Q: The target is the protein component of ribonuclease P, from a Terrabacteria-group bacterium, and the binder is a 94-residue miniprotein.

Target sequence: MNKQYRVKRNEDIEAILKKKDSYSNKYFVVYKKENHEANNFRYAISVGKKIGNAVIRNKVKRQLRSAIDSILLPTSKMDVFVVAKKSILDISYAEMVKQLIYMFNKLNIENKGAKL

Starting binder: NEEEEELTEDEREILENLYEYGEEYAEALRKGDLRVLAFLLPELEQGYYMVRAMPLSEEDRRRLRETFRRYRDLKRLAEEDPEFRRAYEEALEQ

Here is the predicted structure of the unmutated complex.
Amino acid sequence: MNKQYRVKRNEDIEAILKKKDSYSNKYFVVYKKENHEANNFRYAISVGKKIGNAVIRNKVKRQLRSAIDSILLPTSKMDVFVVAKKSILDISYAEMVKQLIYMFNKLNIENKGAKL
Amino acid sequence: NEEEEELTEDEREILENLYEYGEEYAEALRKGDLRVLAFLLPELEQGYYMVRAMPLSEEDRRRLRETFRRYRDLKRLAEEDPEFRRAYEEALEQ
């Protein structure tokens, strides 16, 4: 059901990275690109081989999708690409959500967790 | 200034992860593990487009040619083998 929030074309992932608008901490790097052509927020995730075997990588992907889905604003016209780092294994899901909110705030990505 | 472009630390880590997927491919191929191969295809494809955004050295580009050959082989398999294609389509939804 949340397929509408996924970046489907890898060319679009390349475009996000070429924008070079990013922020990084020890858990992940987040790239963003404004997308005025889309009607909604879109994102993609990369979980590198260093994180673990396929079972572990799929678990991390599912956790990241759930975390992003919980904080995204559907009408935001933003493409976001999240690349996980190995340290993500050292934190709980709740902490993962908090860290994503922090990263979104650093990049001025509108989200449900933002506080003024 | 193209002559002063260097990989960032994050970009180097992404590149190194892509090299490791090449090793996983080789092991999965030797074992004949079609499910692992199907799950690697989206990762190899995504990795290819990620590194196209990077200032790669000539050595890195040469090393990646093998990784892209593997990617193309898997794409062809997905076109030719319905069971593999279904597994690939499942992997895309992860």

How does this design sit?

A: The binder's first helix runs from the target's Ser24 and Val83 to its Lys49, Lys50 and Arg57, offering several acidic side chains to a basic surface. Its second helix lies against the target's Asn10 to Leu17 stretch and Phe81, and its tail reaches the target's Lys3 and Arg65. All structures and outcomes here are model predictions, untested by experiment.

Q: What happens with valine in place of the binder's Ile14?

A: The variant is predicted to bind much more weakly than its parent, the best design so far. Isoleucine rests on the target's Val83, which the shorter valine hardly reaches. Binder Asn17 also loses contacts with target Lys49 and Lys50, so one methylene may help seat the whole helix.

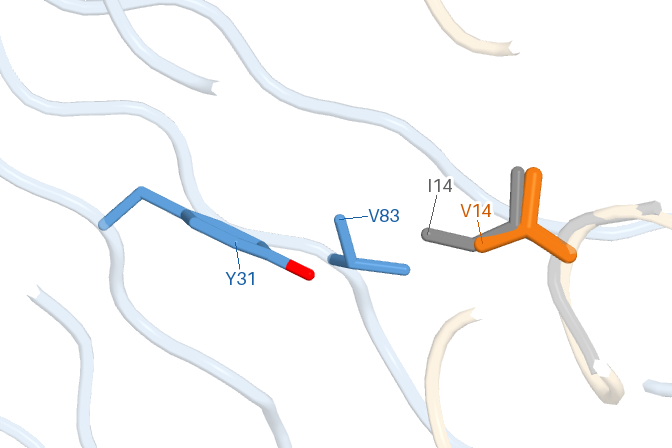
Valine in place of Ile14 near target Tyr31 and Val83, with the old side chain gray, the new one orange and target residues blue. Each close-up shows one of several predicted models, with close polar atoms joined by dashes; a bond that most other predictions lack is treated as absent in the text.

Q: And glutamine in place of Asp10?

A: The modelled interaction gets weaker. Glutamine keeps the hydrogen bond to target Ser24 and the contact with Val29, but cannot form aspartate's salt bridge to Lys85. The missing charge is the likely cost.

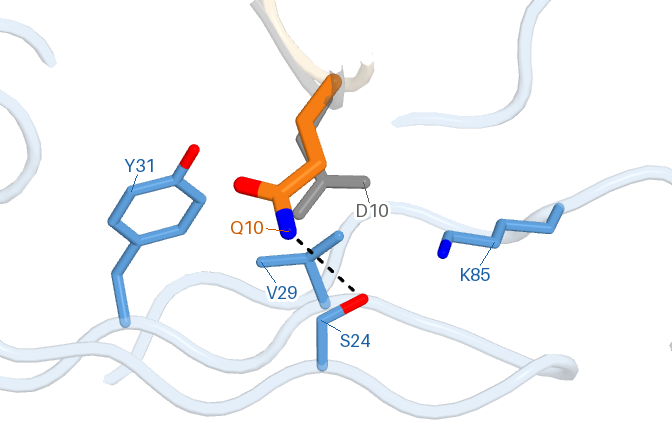
Glutamine in place of Asp10, with target Ser24, Val29, Tyr31 and Lys85.

Q: Glutamate in place of Tyr49?

A: It underperforms badly in silico. Tyrosine lies against the target's Asn10 and Glu11. Glutamate touches Asn10 and Ile13 but brings a negative charge close to the target's Glu14, where repulsion probably compounds the loss of the ring.

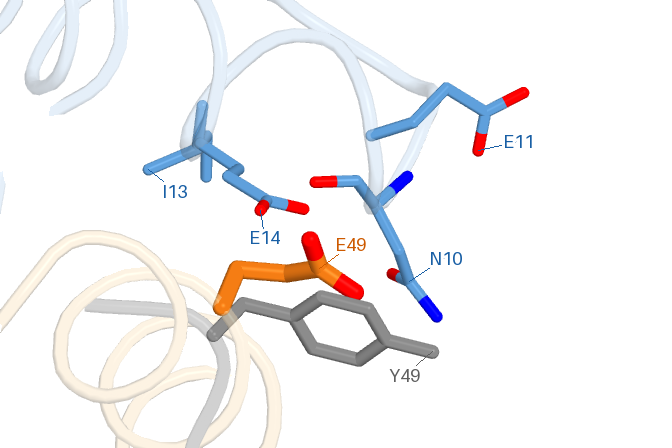
Glutamate in place of Tyr49, with target Asn10, Glu11, Ile13 and Glu14.

Q: What about leucine in place of Ala53?

A: That is far inferior by the score. Alanine sits against the target's Leu17, and with leucine no reliable binding arrangement emerges. There may be too little room for a larger side chain.

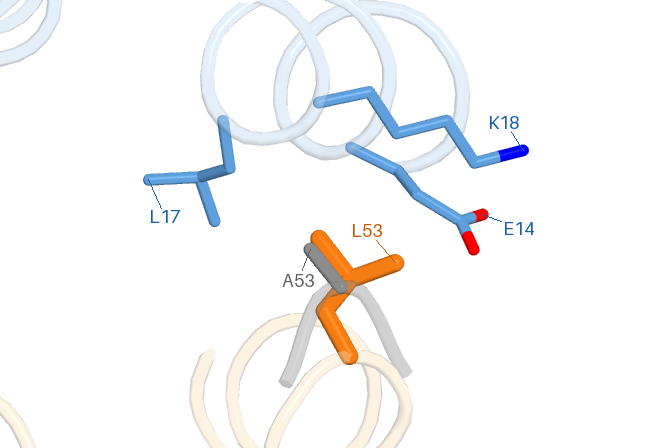
Leucine in place of Ala53, with target Glu14, Leu17 and Lys18.

Q: Leucine in place of Tyr21, together with histidine in place of Tyr49?

A: The pair is predicted to bind more weakly. Leucine still touches target Lys49, while histidine keeps the contacts with target Asn10 and Glu11 and adds a hydrogen bond to Glu14. The contacts don't explain the decline, and neither mutation can be singled out.

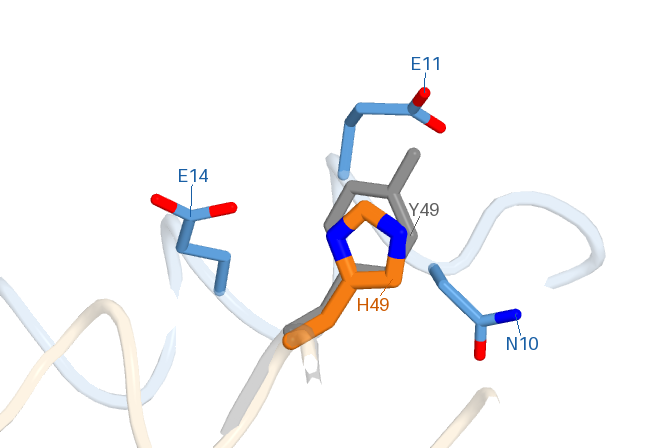
Histidine in place of Tyr49, with target Asn10, Glu11 and Glu14.

Q: Glycine in place of Arg52, with proline in place of Ala53?

A: The modelled interaction gets much weaker, and the binder's placement becomes uncertain. Glycine removes arginine's salt bridge to target Glu14, and proline alters the contact point for Leu17. Both tend to destabilize helices, so either could be responsible.

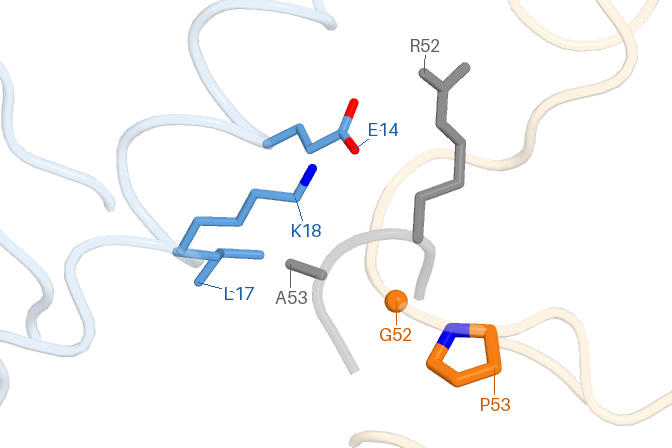
Glycine in place of Arg52 and proline in place of Ala53, laid onto the parent's pose beside target Glu14, Leu17 and Lys18.

Q: How does glutamine in place of Glu24 fare?

A: Predicted binding is much weaker. The amide still touches target Lys49, but the salt bridge to Arg57 disappears. Since the shape barely changes, charge seems to be what matters in this parent.

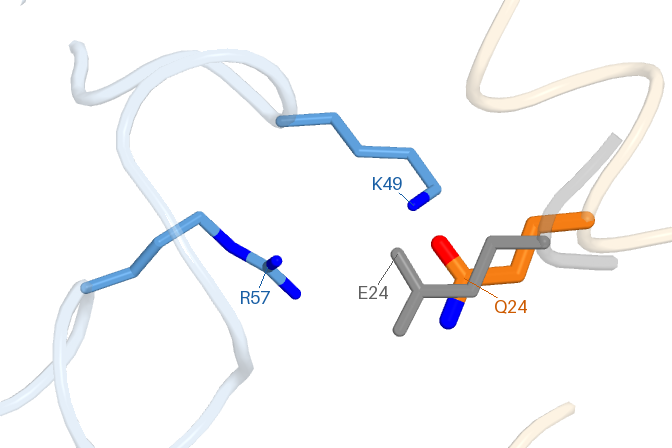
Glutamine in place of Glu24, with target Lys49 and Arg57.

Q: Leucine in place of Asn17, plus lysine in place of Glu93?

A: This variant underperforms by a wide margin in silico and has no dependable pose. Leucine cannot supply asparagine's hydrogen bonds to the backbone of target Lys49 and Lys50. Lysine reverses the charge that paired with target Lys3. Their separate costs are unknown.

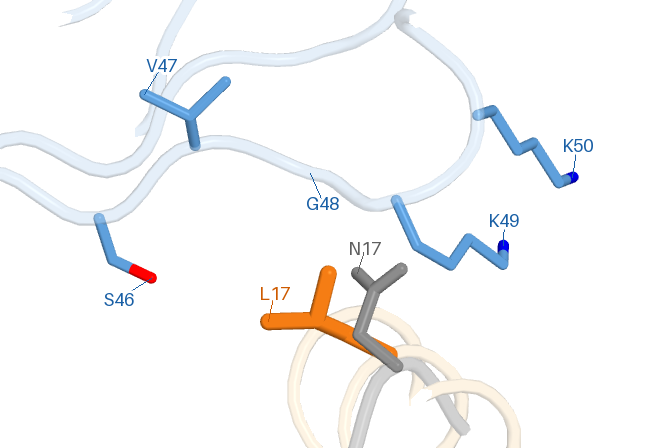
Leucine in place of Asn17, with the target's Ser46 to Lys50 segment.

Q: Lysine in place of Gln46, with histidine in place of Tyr49?

A: It is far inferior by the score, with no trustworthy placement. Glutamine fits against target Ile13, Ser46 and Phe81 and hydrogen-bonds to the Ile45 backbone, a setting that may suit a charge poorly. Histidine was compatible with a bound pose earlier, which casts suspicion on lysine without isolating it.

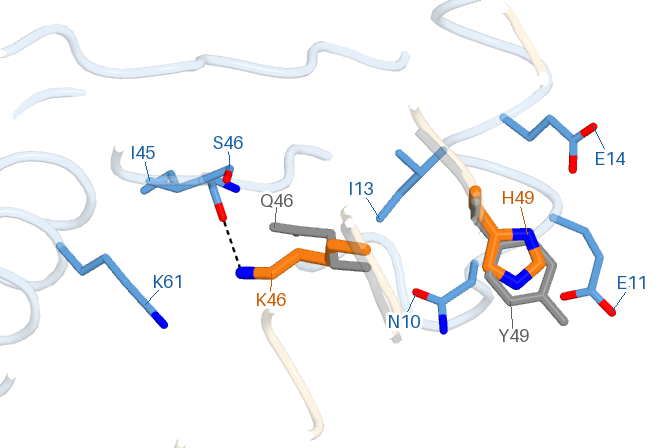
Lysine in place of Gln46 and histidine in place of Tyr49, with target residues including Ile13, Glu14, Ile45 and Ser46.

Q: Tyrosine in place of Glu13, and leucine in place of Glu20?

A: The variant is predicted to bind much more tightly and becomes the parent. Glu13 only grazed the target, whereas tyrosine lies against its Lys50, Val83 and Lys85 and hydrogen-bonds to its Ala84 backbone. Leucine keeps the contacts with target Lys49 and Lys50. Lysine's long hydrocarbon stem can suit such side chains, though the credit belongs to the pair. The gain comes despite binder Glu24 losing its salt bridge.

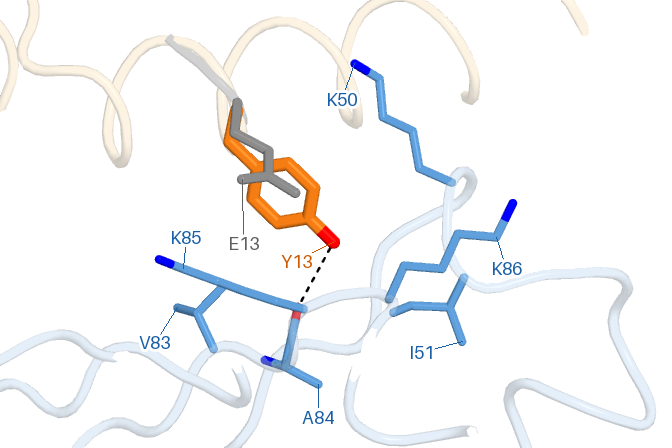
Tyrosine in place of Glu13, with target residues including Lys50, Val83, Ala84 and Lys85.

Q: Alanine in place of Pro42?

A: It outperforms the parent in silico and is carried forward. Neither residue makes steady contact with the target, so the effect is presumably indirect, perhaps through a more regular second helix. Binder Glu24 regains target Lys49 and Arg57 and hydrogen-bonds to the Ala54 backbone, while binder Tyr13 and Tyr21 shed some contacts.

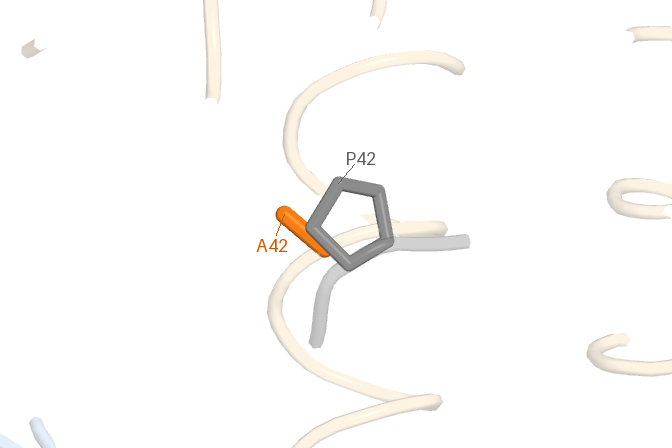
Alanine in place of Pro42, with no target residue close enough to draw.

Q: Threonine in place of Phe39?

A: The modelled interaction is essentially unchanged, so the parent stays. The ring's contact with target Asn58 gives way to a hydrogen bond with it and a contact with Ala54, apparently an even trade.

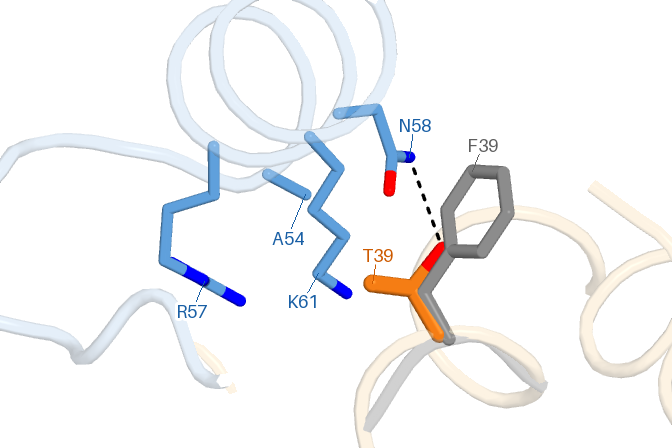
Threonine in place of Phe39, with target Ala54, Arg57, Asn58 and Lys61.

Q: Asparagine in place of Glu93?

A: It ties with the parent in silico. The salt bridge to target Lys3 and a backbone hydrogen bond to Arg6 go, leaving a backbone hydrogen bond to Lys3. This charge pair near the binder's end seems dispensable.

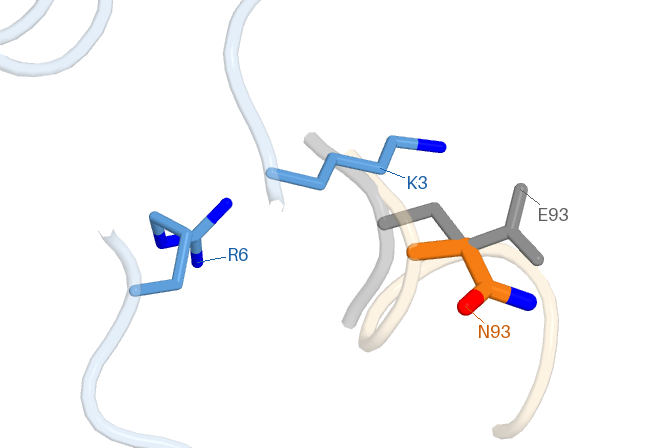
Asparagine in place of Glu93, with target Lys3 and Arg6.

Q: And both together, threonine in place of Phe39 and asparagine in place of Glu93?

A: Predicted binding again stays about level. Each residue makes the same contacts as it did alone, and combining them brings no evident benefit.

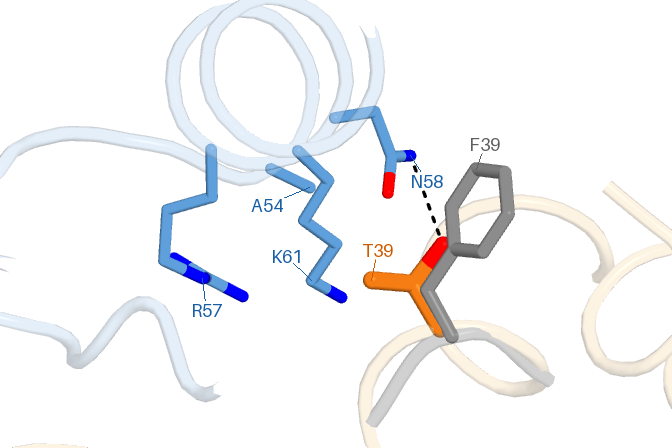
Threonine in place of Phe39, with target Ala54, Arg57, Asn58 and Lys61.

Q: Alanine in place of Arg35, with phenylalanine in place of Met54?

A: By the score, it matches the parent. Position 35 has no lasting target contact either way. Phenylalanine reaches target Leu17, which methionine did not, but binder Glu43 loses its salt bridge to target Lys61, possibly offsetting that.

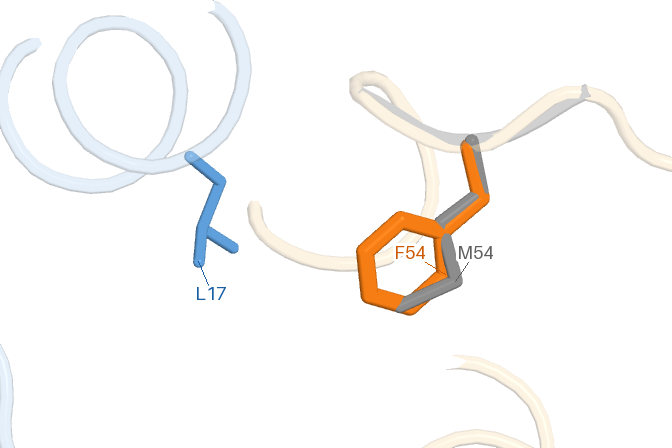
Phenylalanine in place of Met54, with target Leu17.

Q: Threonine in place of Asp10, with glutamine in place of Glu24?

A: The modelled interaction becomes far weaker. Threonine touches target Val29 and Tyr31 but gives up the bonds to Ser24 and Lys85. Glutamine holds target Arg57 by a hydrogen bond only, and loses Asn53 and Ala54. Two salt bridges vanish, consistent with the earlier losses from neutralizing each position.

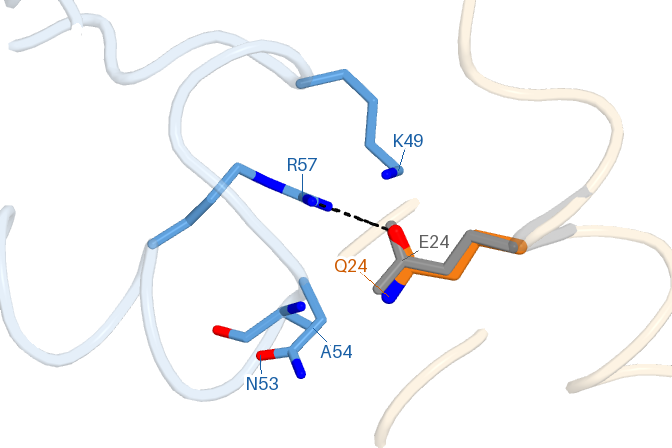
Glutamine in place of Glu24, with target Lys49, Asn53, Ala54 and Arg57.

Q: Aspartate in place of Ala26, plus glutamate in place of Phe39?

A: The variant performs about as well as the parent in silico. Position 26 stays clear of the target, and glutamate hydrogen-bonds to target Asn58, while the binder's tail loses several bonds. Neither added charge finds a salt bridge.

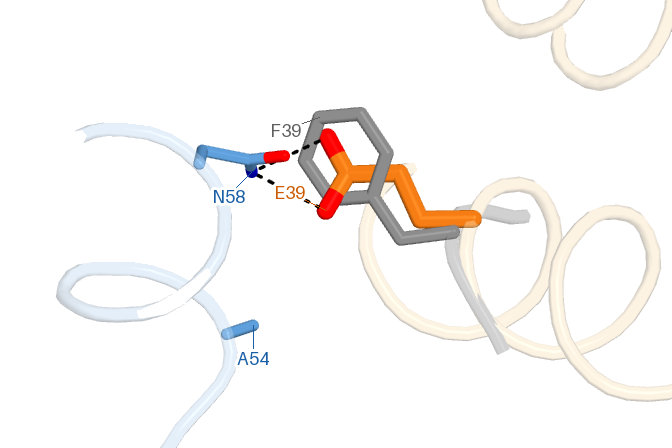
Glutamate in place of Phe39, with target Ala54 and Asn58.

Q: Glutamate in place of Tyr21?

A: It is predicted to bind more weakly. Tyrosine rests on target Lys49, but glutamate makes no steady contact despite the nearby positive charge. Binder Asp10 loses its salt bridge and Tyr13 loses target Lys50 and Ala84, suggesting that the helix shifts.

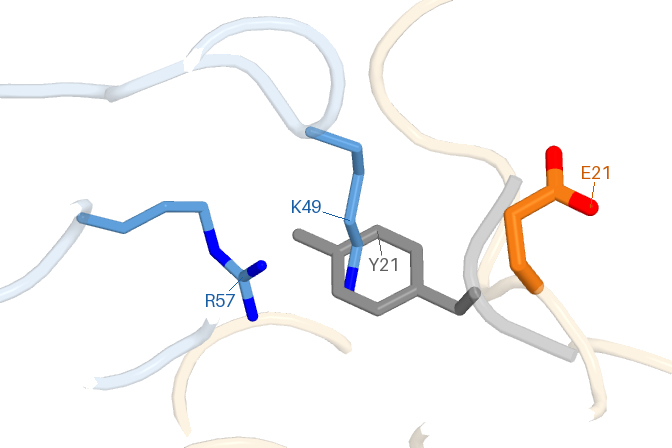
Glutamate in place of Tyr21, with target Lys49 and Arg57.

Q: Phenylalanine in place of Leu20?

A: This is inferior by the score. Leucine nestles against target Lys49 and Lys50, whereas phenylalanine makes only a backbone hydrogen bond to Lys49. Binder Tyr13 again loses target Lys50 and Ala84, and Glu43 its salt bridge to target Lys61. The ring may fit too awkwardly to keep its neighbors seated.

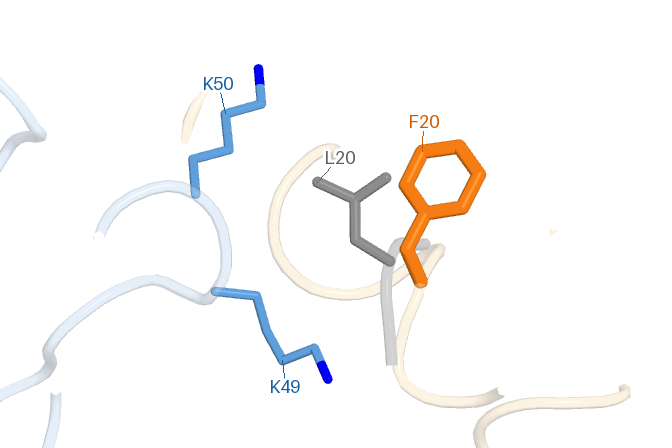
Phenylalanine in place of Leu20, with target Lys49 and Lys50.

Q: Which design is best overall?

A: The one with tyrosine in place of Glu13, leucine in place of Glu20 and alanine in place of Pro42. It is predicted to bind much more tightly than the start, with a confidently modelled interface.

Its sequence: NEEEEELTEDERYILENLYLYGEEYAEALRKGDLRVLAFLLAELEQGYYMVRAMPLSEEDRRRLRETFRRYRDLKRLAEEDPEFRRAYEEALEQ

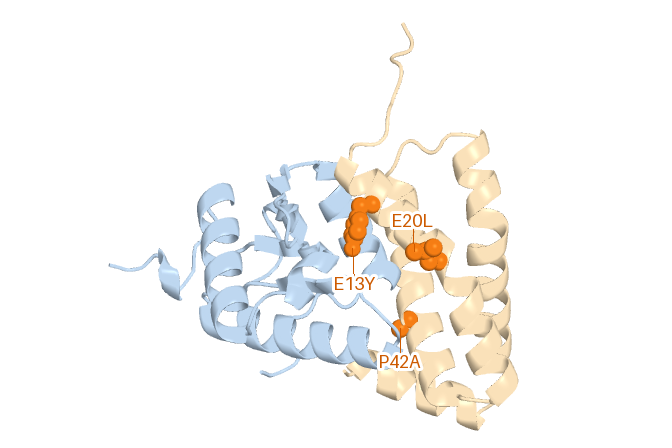
The final complex, with the target pale blue, the binder pale orange and side chains that differ from the start as orange spheres.

Q: What does this target want from a binder?

A: On the binder's first helix, the predictions favor acids at 10 and 24, facing target Lys85 and Arg57. They also favor close packing: Ile14 on target Val83, and Tyr13, Leu20 and Tyr21 along the target's lysines. Binder Asn17 bonds to the target backbone there, though it was never changed alone.

On the second helix, they favor alanine over proline at 42, tyrosine at 49 and a small residue at 53 against target Leu17. Binder Gln46 and Arg52 look worth keeping, on evidence from paired mutations only. Positions 39 and 93 tolerate some change.

The predictions argue against shortening Ile14, enlarging Leu20 or Ala53, neutralizing Asp10 or Glu24, and putting glutamate at 21 or 49. Even on this basic target, negative charge appears to help only where it meets a well-placed partner.